Student: The target is the gamma-glutamylcyclotransferase AIG2-like domain-containing protein from Croceicoccus mobilis.

Target sequence: MMGRPGLVFVYGTLLAGSGTPANLWLEQRSAALGAASVPGRMIAIPTRLGWYPALLPARNPRQRVHGMLMRLDFRPGDWRWLDHYEGVEYRLSRIWAAGRAVHAYRWAAAIPKGAMPIKQGDFLRWLGETGRQPYCEPPPRHQARSRPFDRA

Starting binder: MSDEERRRERRDAILASFSLHRINKVAEVGRLDLSGPKAEVEEAIEAGEDPDEVRDLVDRLLEEARRRA

In silico complex, binder last:
Amino acid sequence: MMGRPGLVFVYGTLLAGSGTPANLWLEQRSAALGAASVPGRMIAIPTRLGWYPALLPARNPRQRVHGMLMRLDFRPGDWRWLDHYEGVEYRLSRIWAAGRAVHAYRWAAAIPKGAMPIKQGDFLRWLGETGRQPYCEPPPRHQARSRPFDRA
Amino acid sequence: MSDEERRRERRDAILASFSLHRINKVAEVGRLDLSGPKAEVEEAIEAGEDPDEVRDLVDRLLEEARRRA
Repeated sequence: MMGRPGLVFVYGTLLAGSGTPANLWLEQRSAALGAASVPGRMIAIPTRLGWYPALLPARNPRQRVHGMLMRLDFRPGDWRWLDHYEGVEYRLSRIWAAGRAVHAYRWAAAIPKGAMPIKQGDFLRWLGETGRQPYCEPPPRHQARSRPFDRA
Repeated sequence: MSDEERRRERRDAILASFSLHRINKVAEVGRLDLSGPKAEVEEAIEAGEDPDEVRDLVDRLLEEARRRA
């Protein structure tokens, strides 16, 4: 059985420079091939724990989303974890980038309330310019907060 | 603590964050109250359950929540 696609374009919380646990996980099992752009437009989706972006179809040929091409060294279990992280609101889709077919997680749900356009198509730049934080669920602490009264 | 144990603990913590991330995203996008399911997952994580089992627990709880909505 052939594996999943070997080339994925990432543009959000999986990017180097996001400072997220998801990027740390990805870096251990992939290599960055270089910065790239794809046709599309980007929105930012708010949560109480930060912002994450979504890739939507371009409305005109000038709309580009900037990110990184990643060569994956994935085992089947890694795909289950990446799909779990992204969720059903995204769909892994084939796209054209830099004269080659690659894959990207494109938004496949209704646009959430409070979503904002990222007009330049560059998530990390947008975070920096706006002072916003990328969405990150903090890892749980194994030793703290295990007392019964803290949970009642 | 050995370097191997430290690496395993770090890996498990990242994977637990993936599972909590998944629940939180579903709750916010779907405007669902998933506080019960999230607490159950947090309990499993703190009990030291295998991250793969926690991921499967999340999938079951979200499937169940979807059927009831």

All structures and binding changes here come from a model's predictions, not from measurement.

What does the replacement E43T do to the binder?

Tutor: It scores level with the parent sequence, the best design so far, and is not kept. Position 43 lies in helix 2, where neither glutamate nor threonine makes lasting contact with the target.

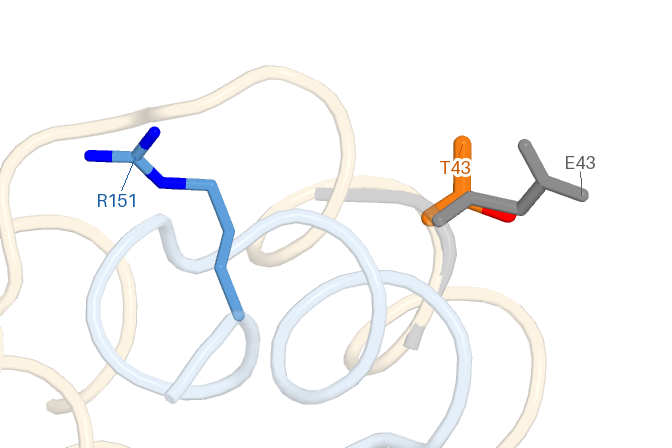
E43T near target R151, with the old side chain in gray, the new one in orange and target residues in blue. Each close-up shows one of several predicted models, with close polar atoms joined by dashes; only those that persist from model to model count as bonds in the text.

Student: What about N24L, P51V and D52V together?

Tutor: That candidate is predicted to destabilize the complex severely. In the parent sequence, N24 in helix 1 grazes target L49, Y135 and E137. In helix 3, P51 rests against target W81 and D52 hydrogen-bonds to it. Valine cannot make that side-chain bond, but the candidate has no reliable placement on the target, and no single replacement can be blamed.

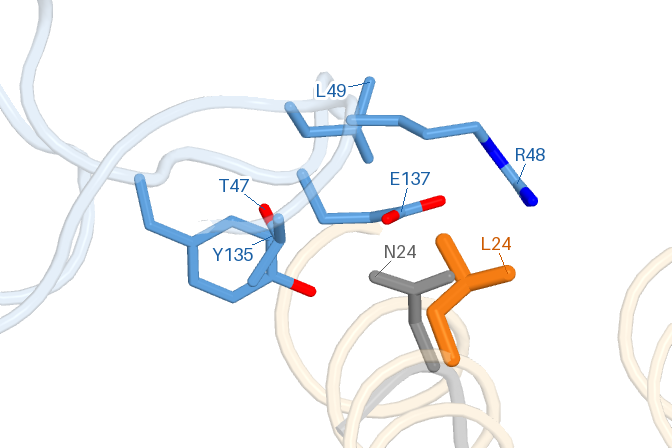
N24L overlaid on the parent sequence's pose, with target T47, R48, L49, Y135 and E137.

Student: And P51M alone?

Tutor: It scores below the parent sequence. Methionine still lies against target W81, so the contacts alone don't explain the drop. Proline's compact, rigid ring may fit the tryptophan better than a flexible chain does.

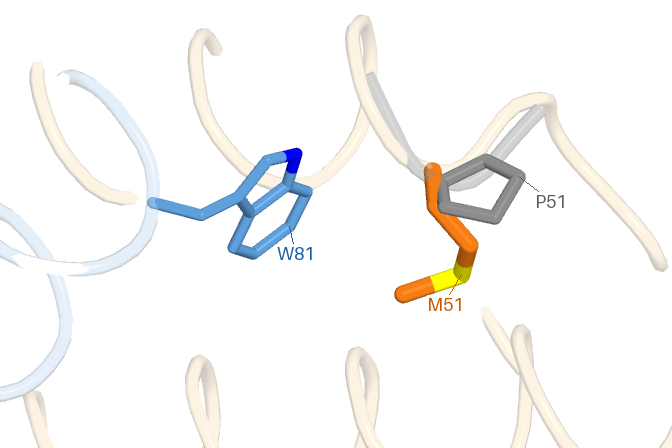
P51M beside target W81.

Student: How does S17V fare?

Tutor: It is predicted to destabilize the complex. The serine in helix 1 only brushes target P21 and E137, while valine packs against both. Closer contact need not help: valine may crowd the spot, or put a nonpolar group where the glutamate would prefer a hydroxyl.

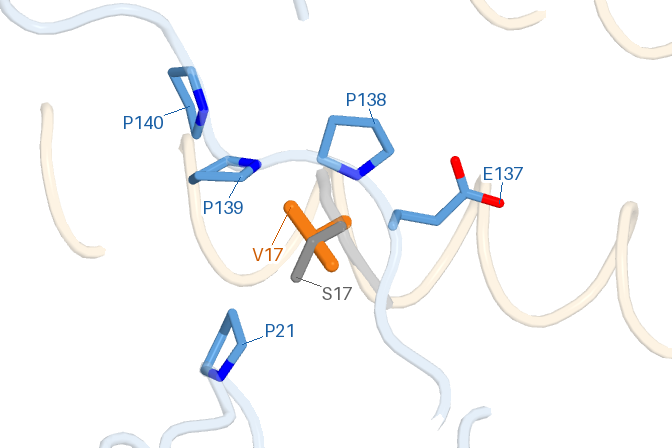
S17V with target P21, E137, P138, P139 and P140.

Student: What happens with E46D?

Tutor: The predicted stability is essentially unchanged, so the parent sequence stays. This helix 2 residue trades glancing contact with target S146 and R151 for packing against H142, while binder K38 loses its salt bridge to target E137. These changes may cancel, or simply matter little.

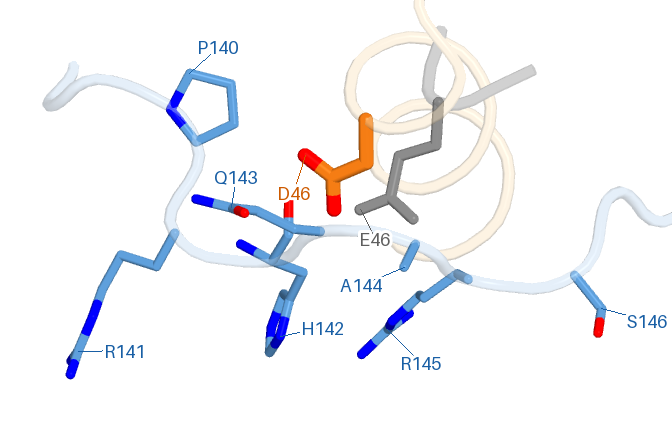
E46D with the target stretch from P140 to S146.

Student: What does L15V do?

Tutor: This candidate scores far below the parent sequence. Both side chains touch target W81 from helix 1, so no contact disappears outright. Valine is shorter, though, and less at home in a helix, so it may cover the ring less well or unsettle the backbone.

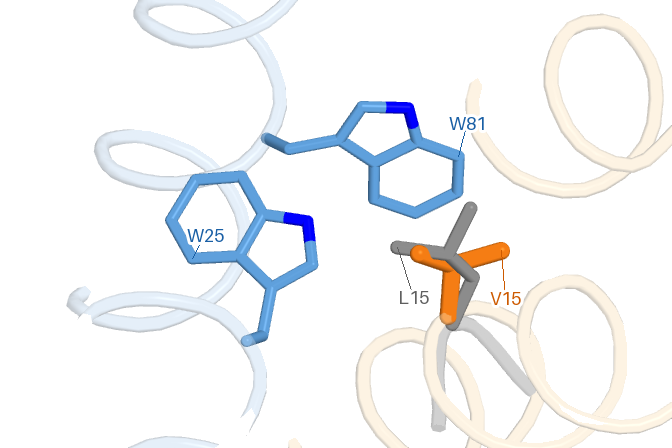
L15V with target W25 and W81.

Student: Suppose we combine R22N, N24R and R55E.

Tutor: A large destabilization is predicted, with no dependable binding arrangement. In the parent sequence, R22 in helix 1 lies against target H84 and G87 and forms a salt bridge with E89. N24 makes only light contacts, and R55 in helix 3 packs against target R80, W81 and H84. Glutamate at 55 might seem a good partner for R80, but its effect cannot be separated from removing R22's charge or enlarging residue 24.

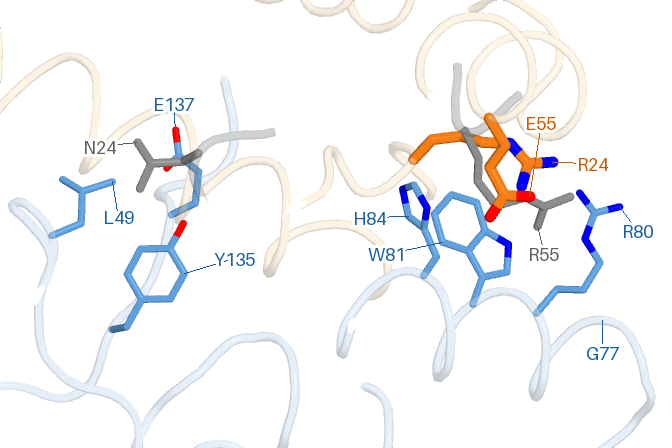
R55E and N24R overlaid on the parent sequence's pose, with target residues including R80, W81, H84, Y135 and E137.

Student: How about D59E?

Tutor: It is predicted to stabilize the complex and becomes the parent sequence. Aspartate in helix 3 hardly reaches target H84, whereas glutamate packs against it and forms a hydrogen bond. One extra methylene apparently brings the same charge within range. The salt bridge from binder K38 to target E137 disappears, which suggests it is dispensable.

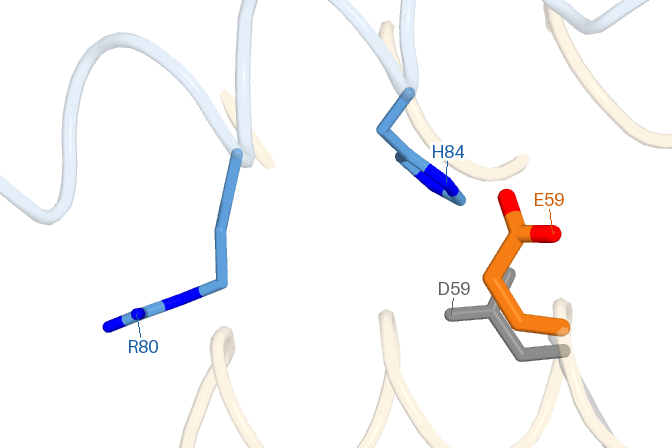
D59E with target R80 and H84.

Student: What comes of R10A, L15F and V58T?

Tutor: Together they score below the parent sequence. Position 10 in helix 1 has no stable target contact either way. F15 reaches target W25 as well as W81, T58 in helix 3 keeps valine's contact with target H84, and binder R22 gains a hydrogen bond to the backbone of H84. Those contacts don't account for the loss. Phenylalanine could be too bulky or threonine too polar, but neither is isolated here.

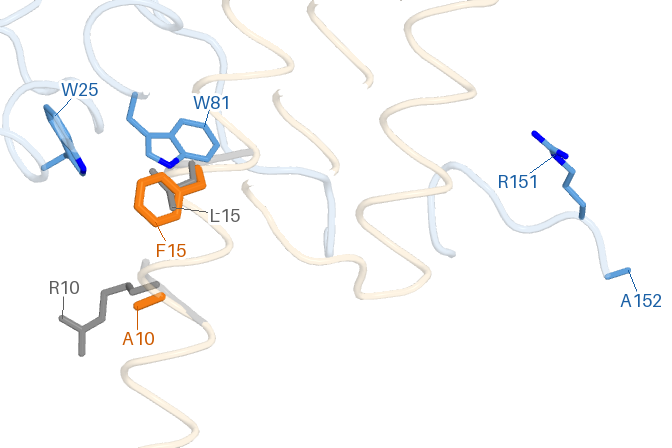
L15F and R10A with target W25, W81, R151 and A152.

Student: And L15E?

Tutor: It is predicted to destabilize the complex greatly, leaving the binder's position uncertain. Leucine offers target W81 a nonpolar surface, while glutamate would bring a charge that is costly to shield from water. Taken with the valine result, this suggests that position 15 needs both hydrophobicity and the right shape.

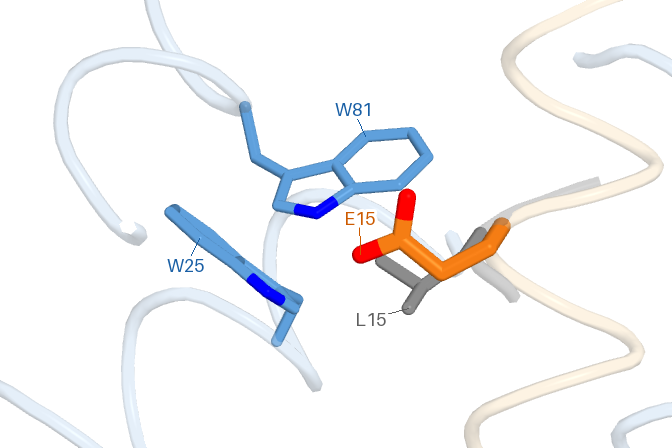
L15E overlaid on the parent sequence's pose, with target W25 and W81.

Student: What about S19N, R31G and R55F?

Tutor: This candidate scores above the parent sequence and takes its place. In helix 1, N19 retains serine's hydrogen bond to target H84 and adds packing against W81. In the loop, G31 removes a positive charge that sat near target K113. F55 touches target R80, W81 and H84 as arginine did, but without a like charge beside R80. Binder S17 also settles against target P21, and binder V29 against target W107. Less repulsion and better packing are plausible reasons, though the credit belongs to the set.

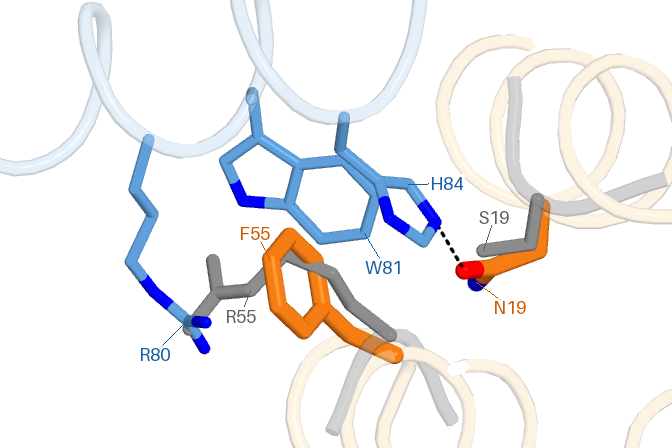
R55F and S19N with target R80, W81 and H84.

Student: What does V26K change?

Tutor: It scores about even with the parent sequence and is not carried forward. Valine in helix 1 scarcely meets target E89, while lysine forms a salt bridge with it. However, binder V29 loses contact with target W107. That may offset the gain, and salt bridges open to water often contribute little anyway.

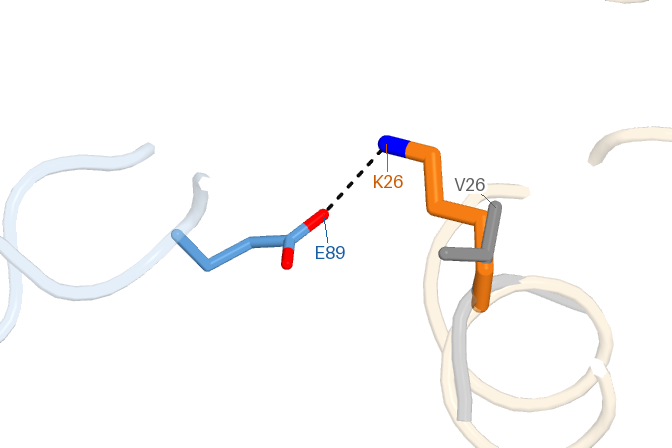
V26K beside target E89.

Student: How do L15E, E28A and E59G fare as a group?

Tutor: They score far below the parent sequence, and no trustworthy pose emerges. Besides putting a charge where L15 meets target W81, they remove two glutamates. E28 in helix 1 packs against target T47 and R48 and forms a salt bridge with R48, while E59 bonds to target H84. L15E already causes a large predicted loss alone, so this says little about the other two.

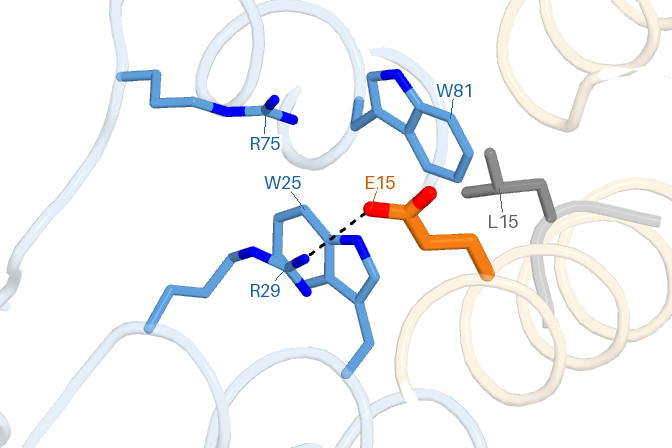
L15E with target W25, R29, R75 and W81.

Student: What happens with P51G?

Tutor: The complex is predicted to be much less stable. Glycine has no side chain and nearly loses touch with target W81, and a new contact between binder E46 and target H142 doesn't compensate. Since methionine also falls short, position 51 probably benefits from both proline's packing surface and its rigidity.

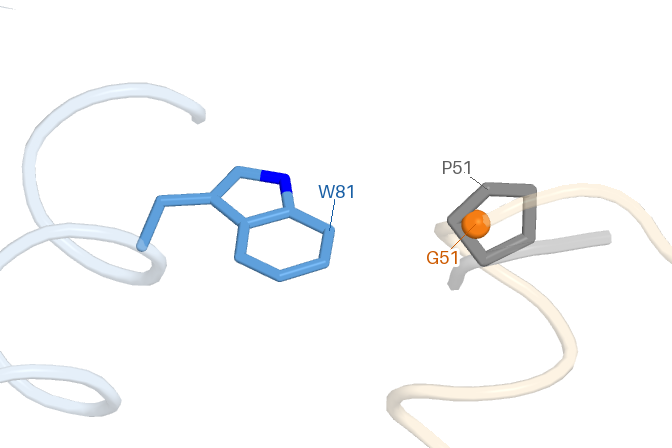
P51G beside target W81.

Student: And G30H?

Tutor: It is predicted to stabilize the complex, giving a new parent sequence. Glycine at the end of helix 1 has no consistent target contact. Histidine reaches target E89, packing against it and forming a hydrogen bond. Its ring can donate such a bond to a carboxylate, which likely explains the gain.

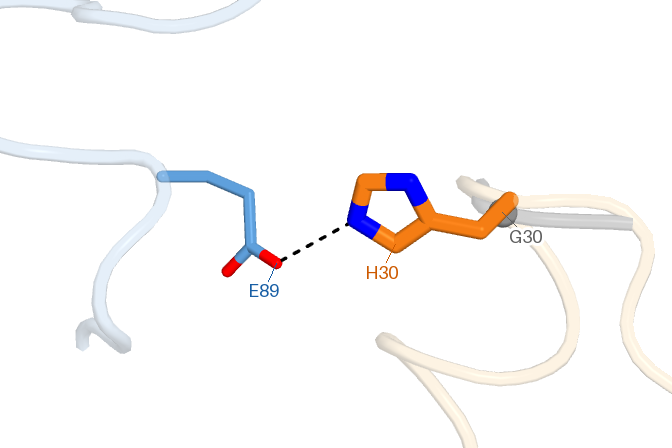
G30H beside target E89.

Student: What does F55K do?

Tutor: It scores below the parent sequence. Lysine still touches target R80, W81 and H84, but returns a positive charge to the neighborhood of R80. Binder E59 loses its bond and packing with target H84, and binder N24 loses contact with target E137, although binder R22 regains target G87. With only this position changed, the result suggests that an uncharged aromatic ring suits the patch better than a basic chain.

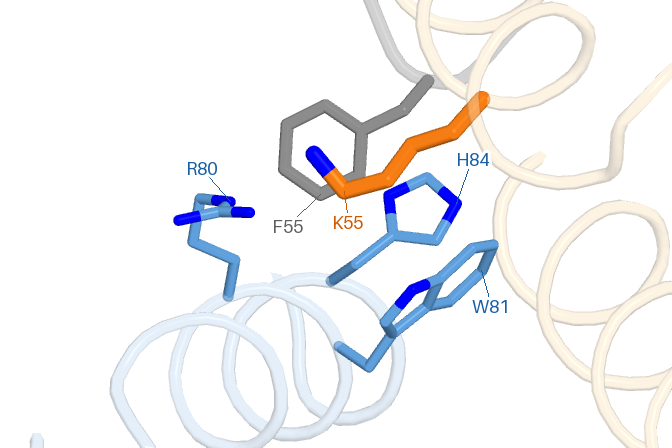
F55K with target R80, W81 and H84.

Student: How about V26Y?

Tutor: This candidate scores above the parent sequence and succeeds it. Tyrosine only skims target V88 and E89, little more than valine manages. The new contacts arise elsewhere: binder A13 with target P139, binder R22 with target G87, and binder V29 with target E89. The ring may help helix 1 sit more snugly, but its own contacts don't explain the improvement.

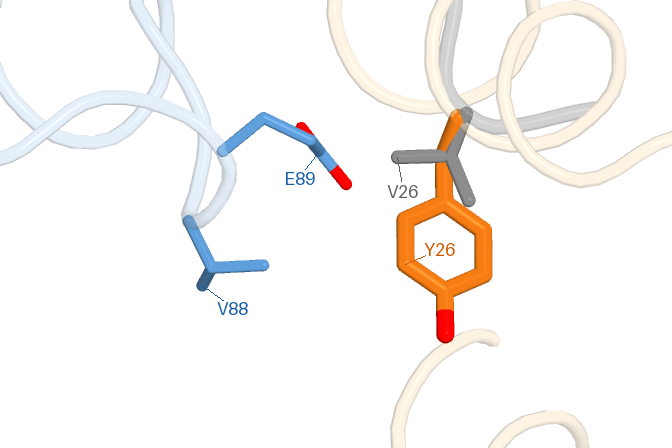
V26Y with target V88 and E89.

Student: What about H30Y?

Tutor: It is predicted to destabilize the complex. Tyrosine lies against target E89 but lacks histidine's hydrogen bond, and added contact between binder E46 and target H142 doesn't make up the difference. As glycine also scores below histidine, a well-placed donor seems to matter more here than bulk.

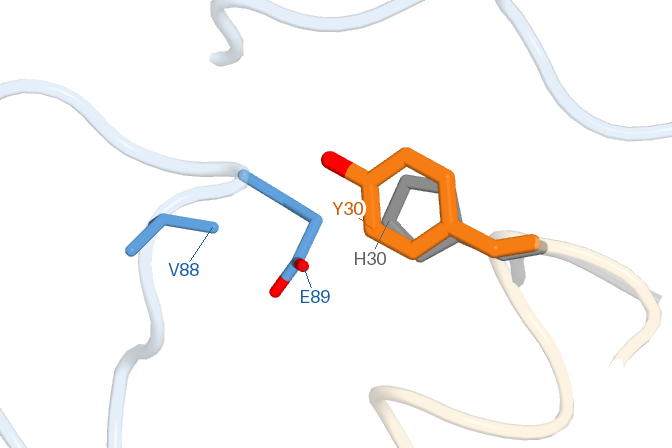
H30Y with target V88 and E89.

Student: And K25H?

Tutor: It scores far below the parent sequence, and the binder can no longer be placed with confidence. K25 extends from helix 1, packs against target Y52 and Y135, and hydrogen-bonds to the backbone of target Y85 and E86. Histidine is shorter and mostly uncharged, so it probably cannot reproduce lysine's long nonpolar stem and bonding tip.

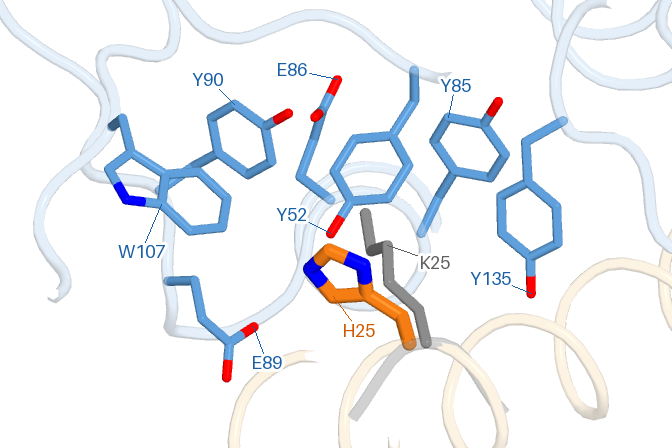
K25H overlaid on the parent sequence's pose, with target Y52, Y85, E86, E89, Y90, W107 and Y135.

Student: Which design comes out best overall?

Tutor: The one carrying S19N, V26Y, G30H, R31G, R55F and D59E. It scores far above the starting binder, and its interface is predicted with confidence.

Final binder: MSDEERRRERRDAILASFNLHRINKYAEVHGLDLSGPKAEVEEAIEAGEDPDEVFDLVERLLEEARRRA

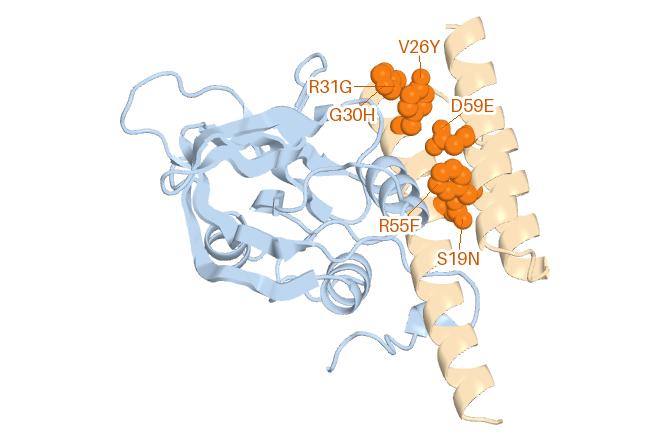
The whole final complex, with the target in pale blue, the binder in pale orange and side chains that differ from the start as orange spheres.

Student: So what does this target want from a binder?

Tutor: The predictions favor nonpolar cover for its aromatic patch, mainly from helices 1 and 3. Binder L15 and P51 meet target W81, and F55 spans target R80, W81 and H84. Binder I14 and F18 lie against target W25, and L20 against target P140, though these three are never varied.

Around that patch, the predictions favor polar side chains with the right reach: lysine at 25 for the backbone of target Y85 and E86, glutamate at 59 for target H84, and histidine at 30 for target E89. Binder N19 also bonds to H84, and binder D52 and D56 pair with target R80, but their individual worth is unresolved. Tyrosine at 26 seems to help indirectly, while positions 43 and 46 tolerate the replacements tried.

The predictions argue against shortening or charging L15, exchanging P51 or K25, putting valine at 17 or tyrosine at 30, and placing a positive charge at 55 beside target R80.